# Reading a minibinder interface on an Aha1-like domain

The target is an Agrococcus protein containing an Activator of Hsp90 ATPase homologue 1/2-like C-terminal domain. The binding site lies mostly on its beta strands, where hydrophobic side chains sit among acidic and other polar ones.

Target sequence: MAIEATGTVIEHGETAELVLERRVPHDAIAVWPYFAESRELGMWFGGYAGDPDSGEVVVAMSAEEGDATIAVEIIDCAAPEHLAVVTNDDHGSWSLEVELIDGGHEQGSGTTVRFTHHDVALAALPDIGPGWEWYLDRLVAALDGQPMPEWDDYYPALREAYTR

Starting binder, a helical design of 72 residues: SRRVGIPEFLKAIVELREEFKALAAKNGKLTEEIKARFKAVRAELRKAFRAEKSISESELQGFREQALALAQ

Folding the sequences together gives this model.
Amino acid sequence: MAIEATGTVIEHGETAELVLERRVPHDAIAVWPYFAESRELGMWFGGYAGDPDSGEVVVAMSAEEGDATIAVEIIDCAAPEHLAVVTNDDHGSWSLEVELIDGGHEQGSGTTVRFTHHDVALAALPDIGPGWEWYLDRLVAALDGQPMPEWDDYYPALREAYTR
Amino acid sequence: SRRVGIPEFLKAIVELREEFKALAAKNGKLTEEIKARFKAVRAELRKAFRAEKSISESELQGFREQALALAQ
Repeated sequence: MAIEATGTVIEHGETAELVLERRVPHDAIAVWPYFAESRELGMWFGGYAGDPDSGEVVVAMSAEEGDATIAVEIIDCAAPEHLAVVTNDDHGSWSLEVELIDGGHEQGSGTTVRFTHHDVALAALPDIGPGWEWYLDRLVAALDGQPMPEWDDYYPALREAYTR
Repeated sequence: SRRVGIPEFLKAIVELREEFKALAAKNGKLTEEIKARFKAVRAELRKAFRAEKSISESELQGFREQALALAQ
């Protein structure tokens, strides 16, 4: 079964804003720990070491081979609605933003998770977009108690959808 | 003065790190000591931003100059 790209790419010259959304049948208070708490983040992305109140943590990537880690600077953390971070590793830095948007007047309709990767190089999009599609589907699977999606279903299959 | 909010600040933080690394490498300053001092300046910059979820352009420029001076 083919997976379809969901991301919106808003181009600004040689870079773009990459926005992905997932609607989940959970309220924002239930979703928030999957971004903010080490155990829940570790179910789909990677657990972290360090004290978030210091403004920095180190995430150990659990879904990837090896002992990959990324340093994370926390720029804003407004529970249960907004997280803004800068990640740093040997390959560069990424500006990431998460918004948890309640279903408006239908509180039982759940939450939209809006994930934004700012200033993505257009040349890097074919490798970055499929990665975030996969990771966000892992988030949904973790929230729903379902098996994790397989990386091989996303890459290289989704490269073409993110090629500009 | 104009205040820099979250989207612009995120971009500024990434650009500062990239510029620092390039300049420090060029000048032979990419040592553990200099990286630690850069990290300390970054921590103060983050603290200043988080107090109001914004920072003035002049204050941001001051932090940027302080951080890049370590690499020269």

At the start, binder helix 1 lies across target I75, A84 and V86, while helix 2 and the following loop offer basic side chains to target E56, E73 and D76. All structures and binding effects here are computed, not measured. Each variant is made from the best design so far, called the reference, and is compared with it. All edits are in the binder.

## Helix 1 and the face around target I75

The first variant combines I to L at position 6 and I to V at position 13, in helix 1, with R to M at position 42, in helix 2. In the reference, I6 touches target D76 and H82, I13 rests on target V86, and R42 forms a salt bridge with target E73.

Predicted binding is essentially unchanged, so the starting design remains the reference. L6 shifts to target A84, V13 still meets target V86, and M42 only grazes target E73. Binder R17 now pairs with that glutamate, which may make up for the lost bridge.

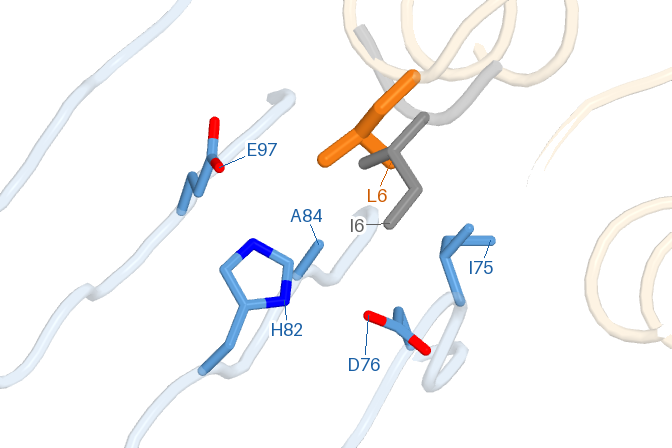
I to L at position 6, with the old side chain in gray, the new one in orange, and target I75, D76, H82, A84 and E97 in blue. Throughout, dashed lines are the polar contacts of just the one model drawn; the text goes by what most predictions agree on, which may be fewer bonds.

F to I at position 9 replaces a helix 1 ring that rests on target I75. The edit is expected to enhance affinity, and this variant becomes the reference. I9 hardly reaches target I75, but binder I6, L10 and I13 gain contacts with target A84, V85 and I75, respectively. The smaller residue may let its neighbors settle onto the strands, although some contacts elsewhere are lost.

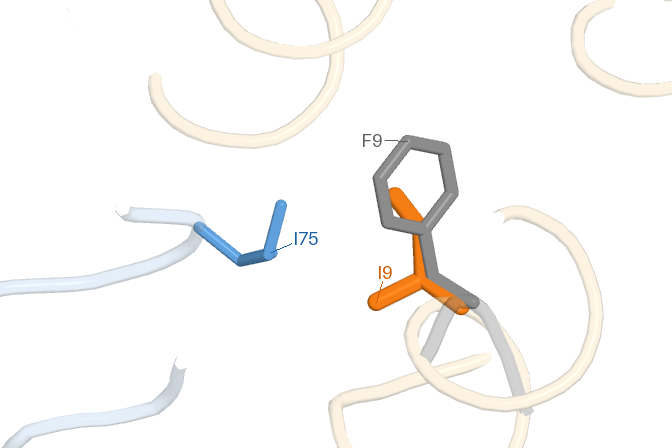
F to I at position 9, beside target I75.

Next come P to H at position 7, L to W at position 10 and I to Q at position 13, together. P7 touches target H118, L10 lies against target I75, A84, V85 and S95, and I13 spans target I75 and V86. The variant ranks far lower, and no reliable bound arrangement is predicted. A bulky tryptophan or a polar glutamine could disturb this hydrophobic patch, but the effects cannot be separated.

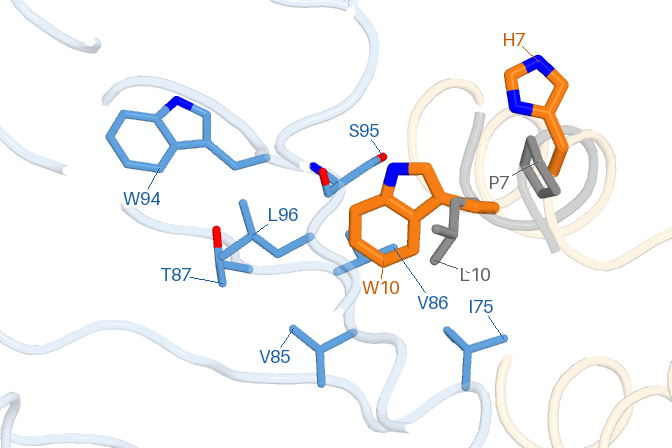
L to W at position 10 and P to H at position 7, laid onto the reference pose near target I75, V85, V86 and S95.

I to Y at position 13 changes only the residue spanning target I75 and V86. The result is a large predicted loss. Y13 keeps both partners and adds a hydrogen bond to target E73, while binder I6 loses target D76 and binder L10 loses target V85. With these neighbors, making room for the ring may cost more than the new bond returns.

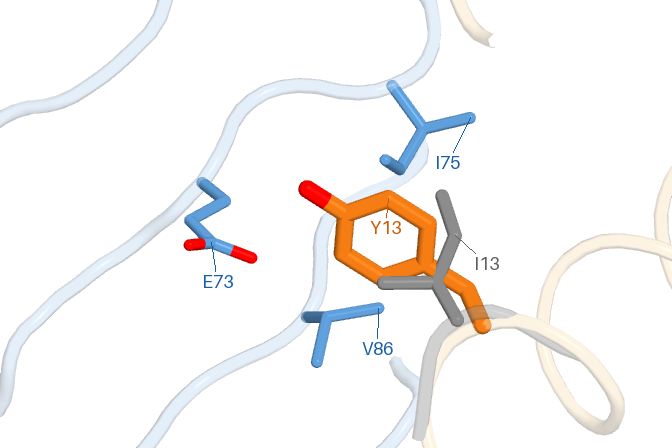
I to Y at position 13, with target E73, I75 and V86.

F to L at position 49 alters a side chain that reaches target I75 from helix 2. Predicted binding is sharply reduced. L49 still touches that isoleucine, but binder R50 loses its hydrogen bonds to the backbone of target I74 and I75, and binder I6 leaves target A84. The phenyl ring probably helps hold nearby residues in place.

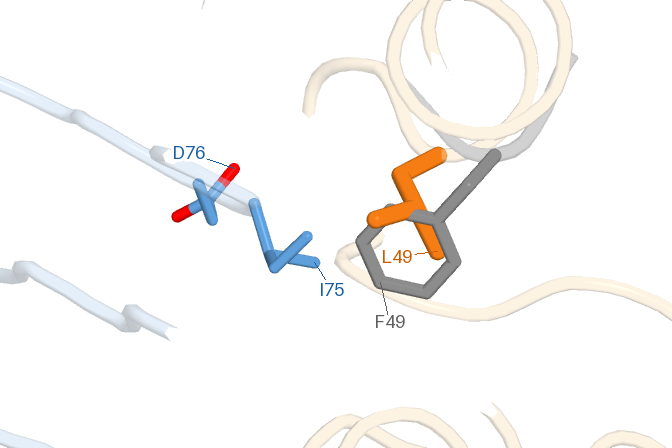
F to L at position 49, near target I75 and D76.

I to V at position 6 shortens a side chain that touches target D76, H82, A84 and E97. This variant ranks lower. Of those partners V6 retains only target E97, suggesting that valine is too short to cover this part of the site.

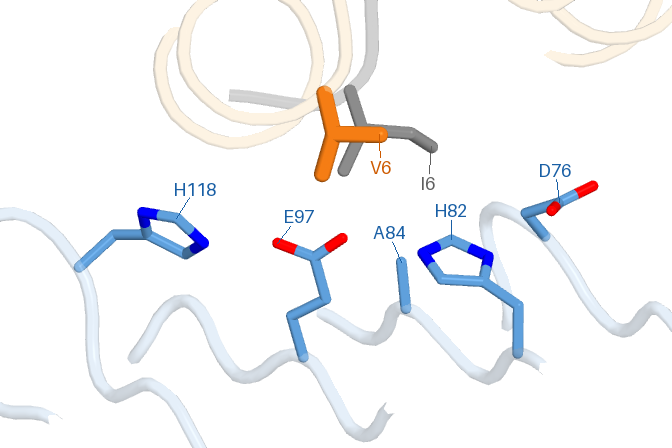
I to V at position 6, with target D76, H82, A84, E97 and H118.

## Helix 2 and the target's acidic residues

The reference still differs from the start only by I9. The next variant adds K to Y at position 11, I to M at position 13 and R to Y at position 46. K11 only brushes target S95 and D119, and I13 covers target I75 and V86. R46, in helix 2, forms salt bridges with target E56 and E73, lies against target G55 and I75, and hydrogen-bonds to the backbone of target S54.

The predicted loss is large, and the binder cannot be placed with confidence. Tyrosine cannot supply arginine's charge between the glutamates, a plausible cause, though the other edits may contribute.

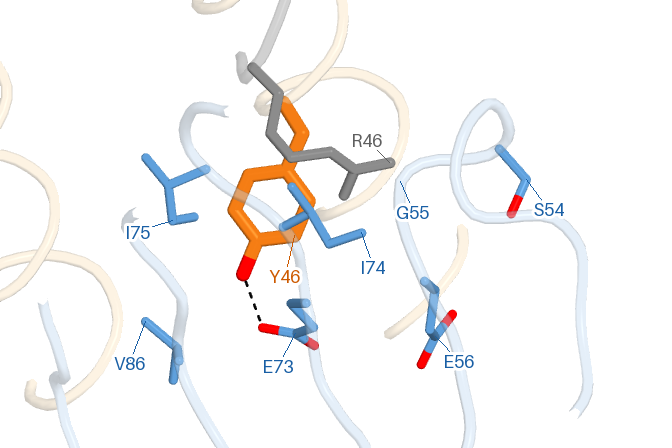
R to Y at position 46, among target S54, G55, E56, E73 and I75.

K to R at position 39 exchanges a helix 2 residue that is salt-bridged to target E56. Predicted binding is about the same, and the reference keeps lysine. R39 makes the same bridge, so either positive side chain seems to serve.

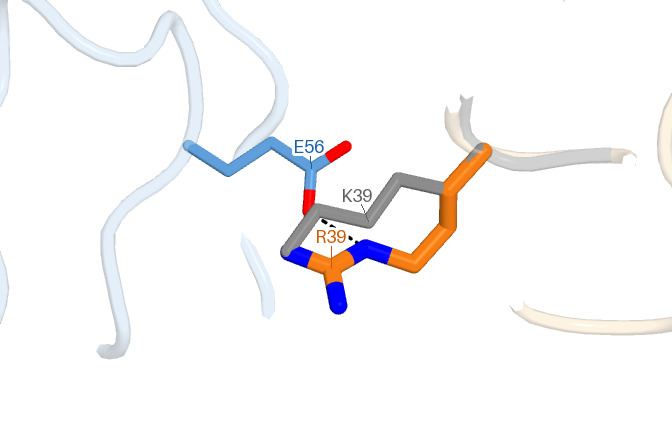
K to R at position 39, beside target E56.

R to V at position 50 replaces the helix 2 arginine that hydrogen-bonds to the backbone of target I74 and I75. The edit is expected to reduce affinity. V50 makes only glancing contact with target D76, and binder I6 and L10 lose some packing. Valine's short side chain has no hydrogen-bond donor, which likely leaves the strand unanchored here.

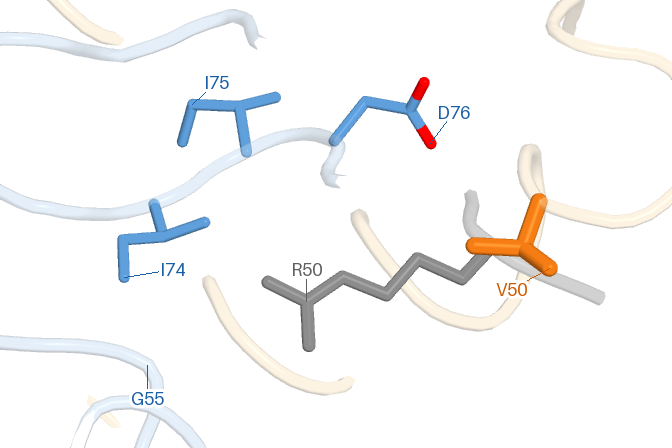
R to V at position 50, with target G55, I74, I75 and D76.

Another variant joins I to H at position 6, R to L at position 17 and R to L at position 46. I6 touches target D76, H82, A84 and E97, R17 pairs with target E73 and leans on target N88, and R46 bridges target E56 and E73. It ranks far lower, with no dependable docked structure. Removing positive charges opposite an acidic surface is a likely reason, but no single edit can be blamed.

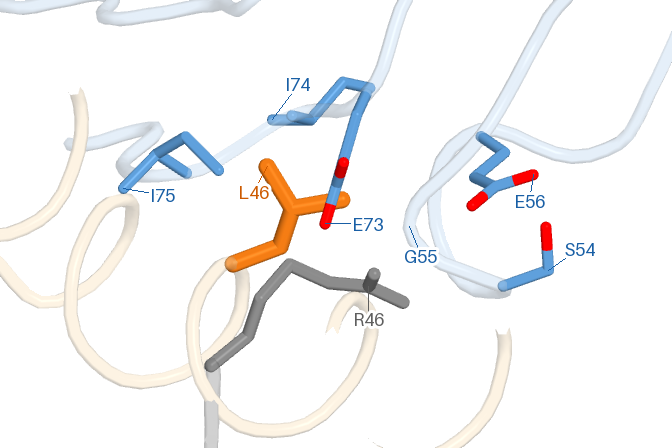
R to L at position 46, laid onto the reference pose near target S54, E56, E73 and I75.

## Along the length of helix 1

Now I to L at position 6, I to F at position 9 and I to Y at position 13 come together. In the reference, I6 meets target D76, H82, A84 and E97, I9 scarcely reaches target I75, and I13 covers target I75 and V86.

Predicted binding is greatly improved, and all three edits enter the reference. L6 sits on target A84 and E97, and F9 regains target I75. Y13 lies against target E73, I75 and V86, hydrogen-bonding to the glutamate. Binder R50 gains a bond to the backbone of target C77, while binder L10 gives up some contacts.

Y13 has the same partners as when it ranked far lower beside I6 and I9, so its own contacts cannot explain the difference. Perhaps L6, F9 or both let the helix seat the ring more comfortably. The gain belongs to the combination, and it shows that an edit's value depends on its neighbors.

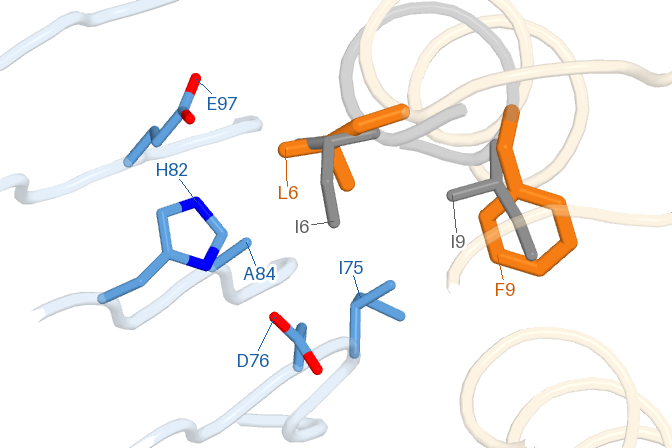
I to L at position 6 and I to F at position 9, with target I75, D76, H82, A84 and E97.

K to L at position 21 changes a helix 1 residue with no lasting contact to the target. The result is a predicted gain, and L21 is carried forward. The leucine makes no persistent contact either, and binder R17 loses its salt bridge to target E73. The contacts do not explain this improvement.

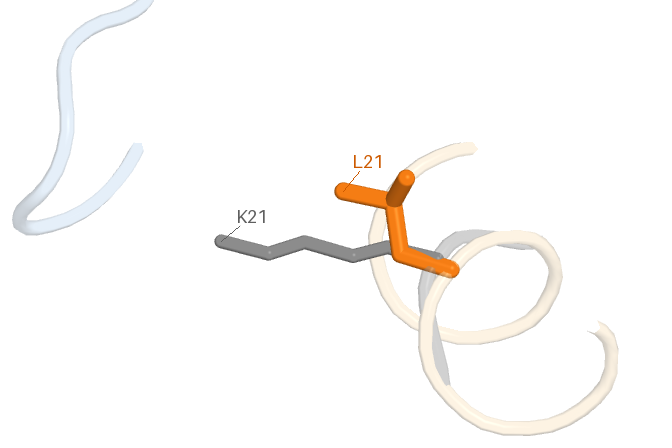
K to L at position 21, with no target residue near enough to draw.

## Around target E73 and V86

Y to K at position 13 replaces the ring that touches target E73, I75 and V86. The edit is expected to reduce affinity greatly. K13 forms a salt bridge with target E73 and touches target I75, but loses target V86. Binder L10 also comes away from target S95 and H118. A charge pair apparently cannot replace the ring's broad hydrophobic cover.

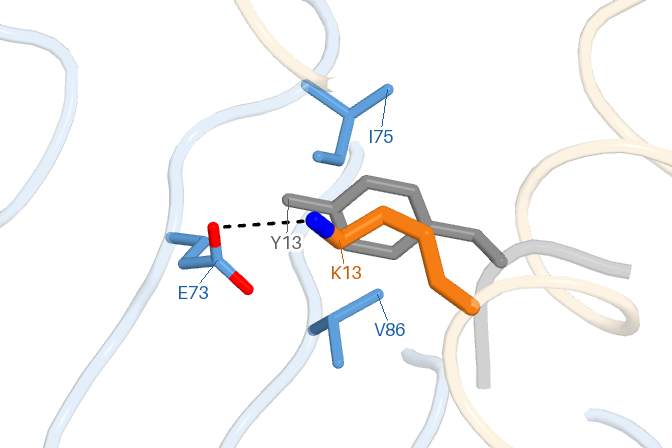
Y to K at position 13, with target E73, I75 and V86.

R to Y at position 42 edits a helix 2 residue that is salt-bridged to target E73. Predicted binding is reduced. Y42 hardly contacts the glutamate, and binder R46 loses its own bridge to it. The earlier variant with M42 held its rank while binder R17 gained a bridge, so what matters may be enough positive charge around target E73, whichever residues supply it.

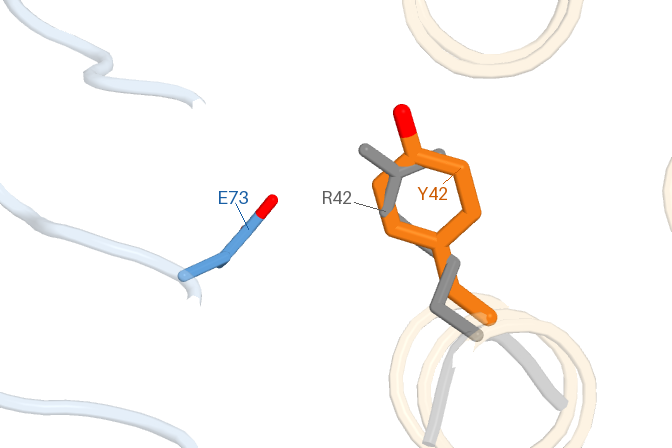
R to Y at position 42, beside target E73.

The next variant combines L to M at position 10, Q to K at position 61 and Q to N at position 72. L10 touches target I75, S95 and H118, whereas Q61 in helix 3 and Q72 at the chain's end have no regular target partners. Predicted binding is effectively unchanged, and none of the edits is kept. M10 meets the same residues as leucine, as might be expected of a similarly sized hydrophobic side chain. K61 and N72 stay out of the interface.

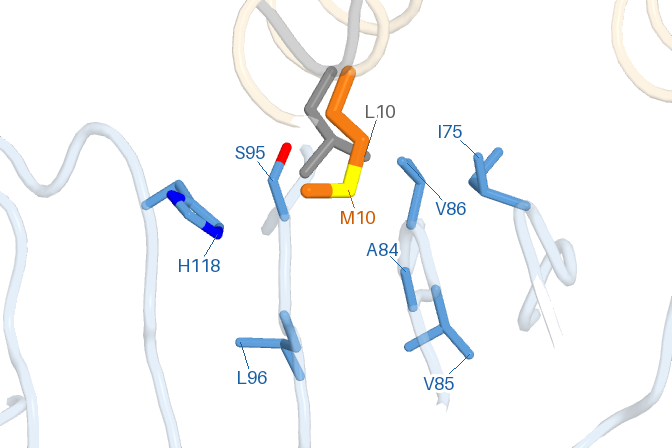
L to M at position 10, among target I75, A84, V86, S95 and H118.

V to Y at position 14 enlarges a helix 1 residue that rests on target V86 and S93. The variant ranks lower. Y14 keeps target S93 and hydrogen-bonds to target D119, but leaves target V86, and binder E15 ends up close to target D119. Lost packing and repulsion between these acids may outweigh the new polar contacts, including a salt bridge from binder K11.

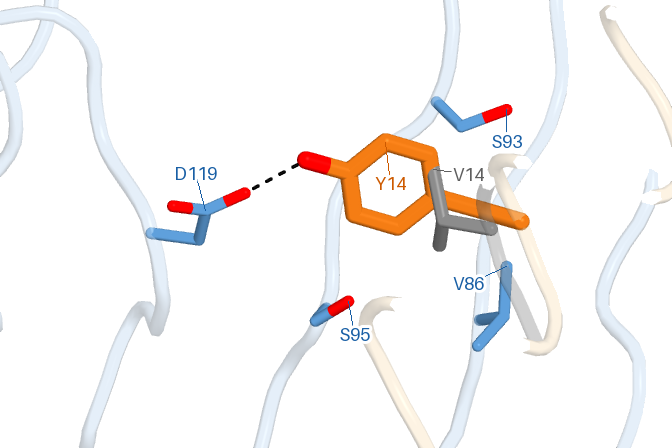
V to Y at position 14, with target V86, S93, S95 and D119.

## The interface as a whole

The best design is the reference carrying L6, Y13 and L21, with position 9 back at its starting phenylalanine. It ranks far higher than the start, and its interface is predicted with confidence.

Final sequence: SRRVGLPEFLKAYVELREEFLALAAKNGKLTEEIKARFKAVRAELRKAFRAEKSISESELQGFREQALALAQ

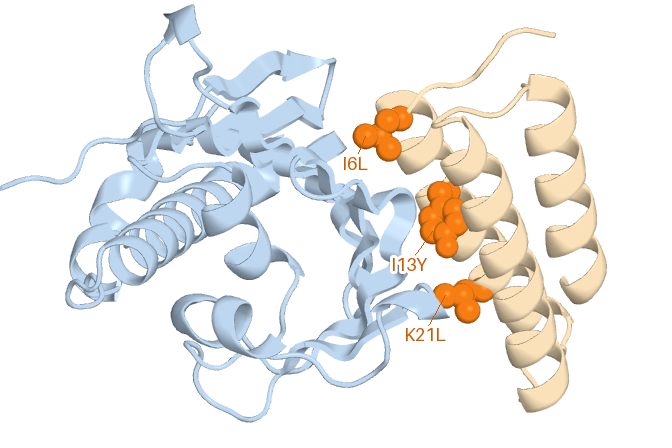
The whole final complex, with the target in pale blue, the binder in pale orange, and side chains that differ from the start as orange spheres.

The predictions favor a hydrophobic binder face over target I75, A84 and V86. On helix 1, this means L6, F9 and Y13 as a set, leucine or methionine at position 10, and a compact valine at position 14. On helix 2, position 49 favors phenylalanine over leucine. L21 is also favored, although it has no lasting target contact.

Beside that face, the predictions favor positive charge: lysine or arginine at position 39 for target E56, R42 for target E73, and R46 between those glutamates. Binder R50 supplies hydrogen bonding to the target backbone. Binder K53 pairs with target D76, though no variant tests it.

The predictions disfavor valine at positions 6 and 50, lysine at 13, and tyrosine at 14 or 42. Both combinations that remove R46 rank far lower, as does the one placing H7, W10 and Q13 on helix 1. Even Y13 is disfavored beside I6 and I9, so positions 6, 9 and 13 are best chosen together.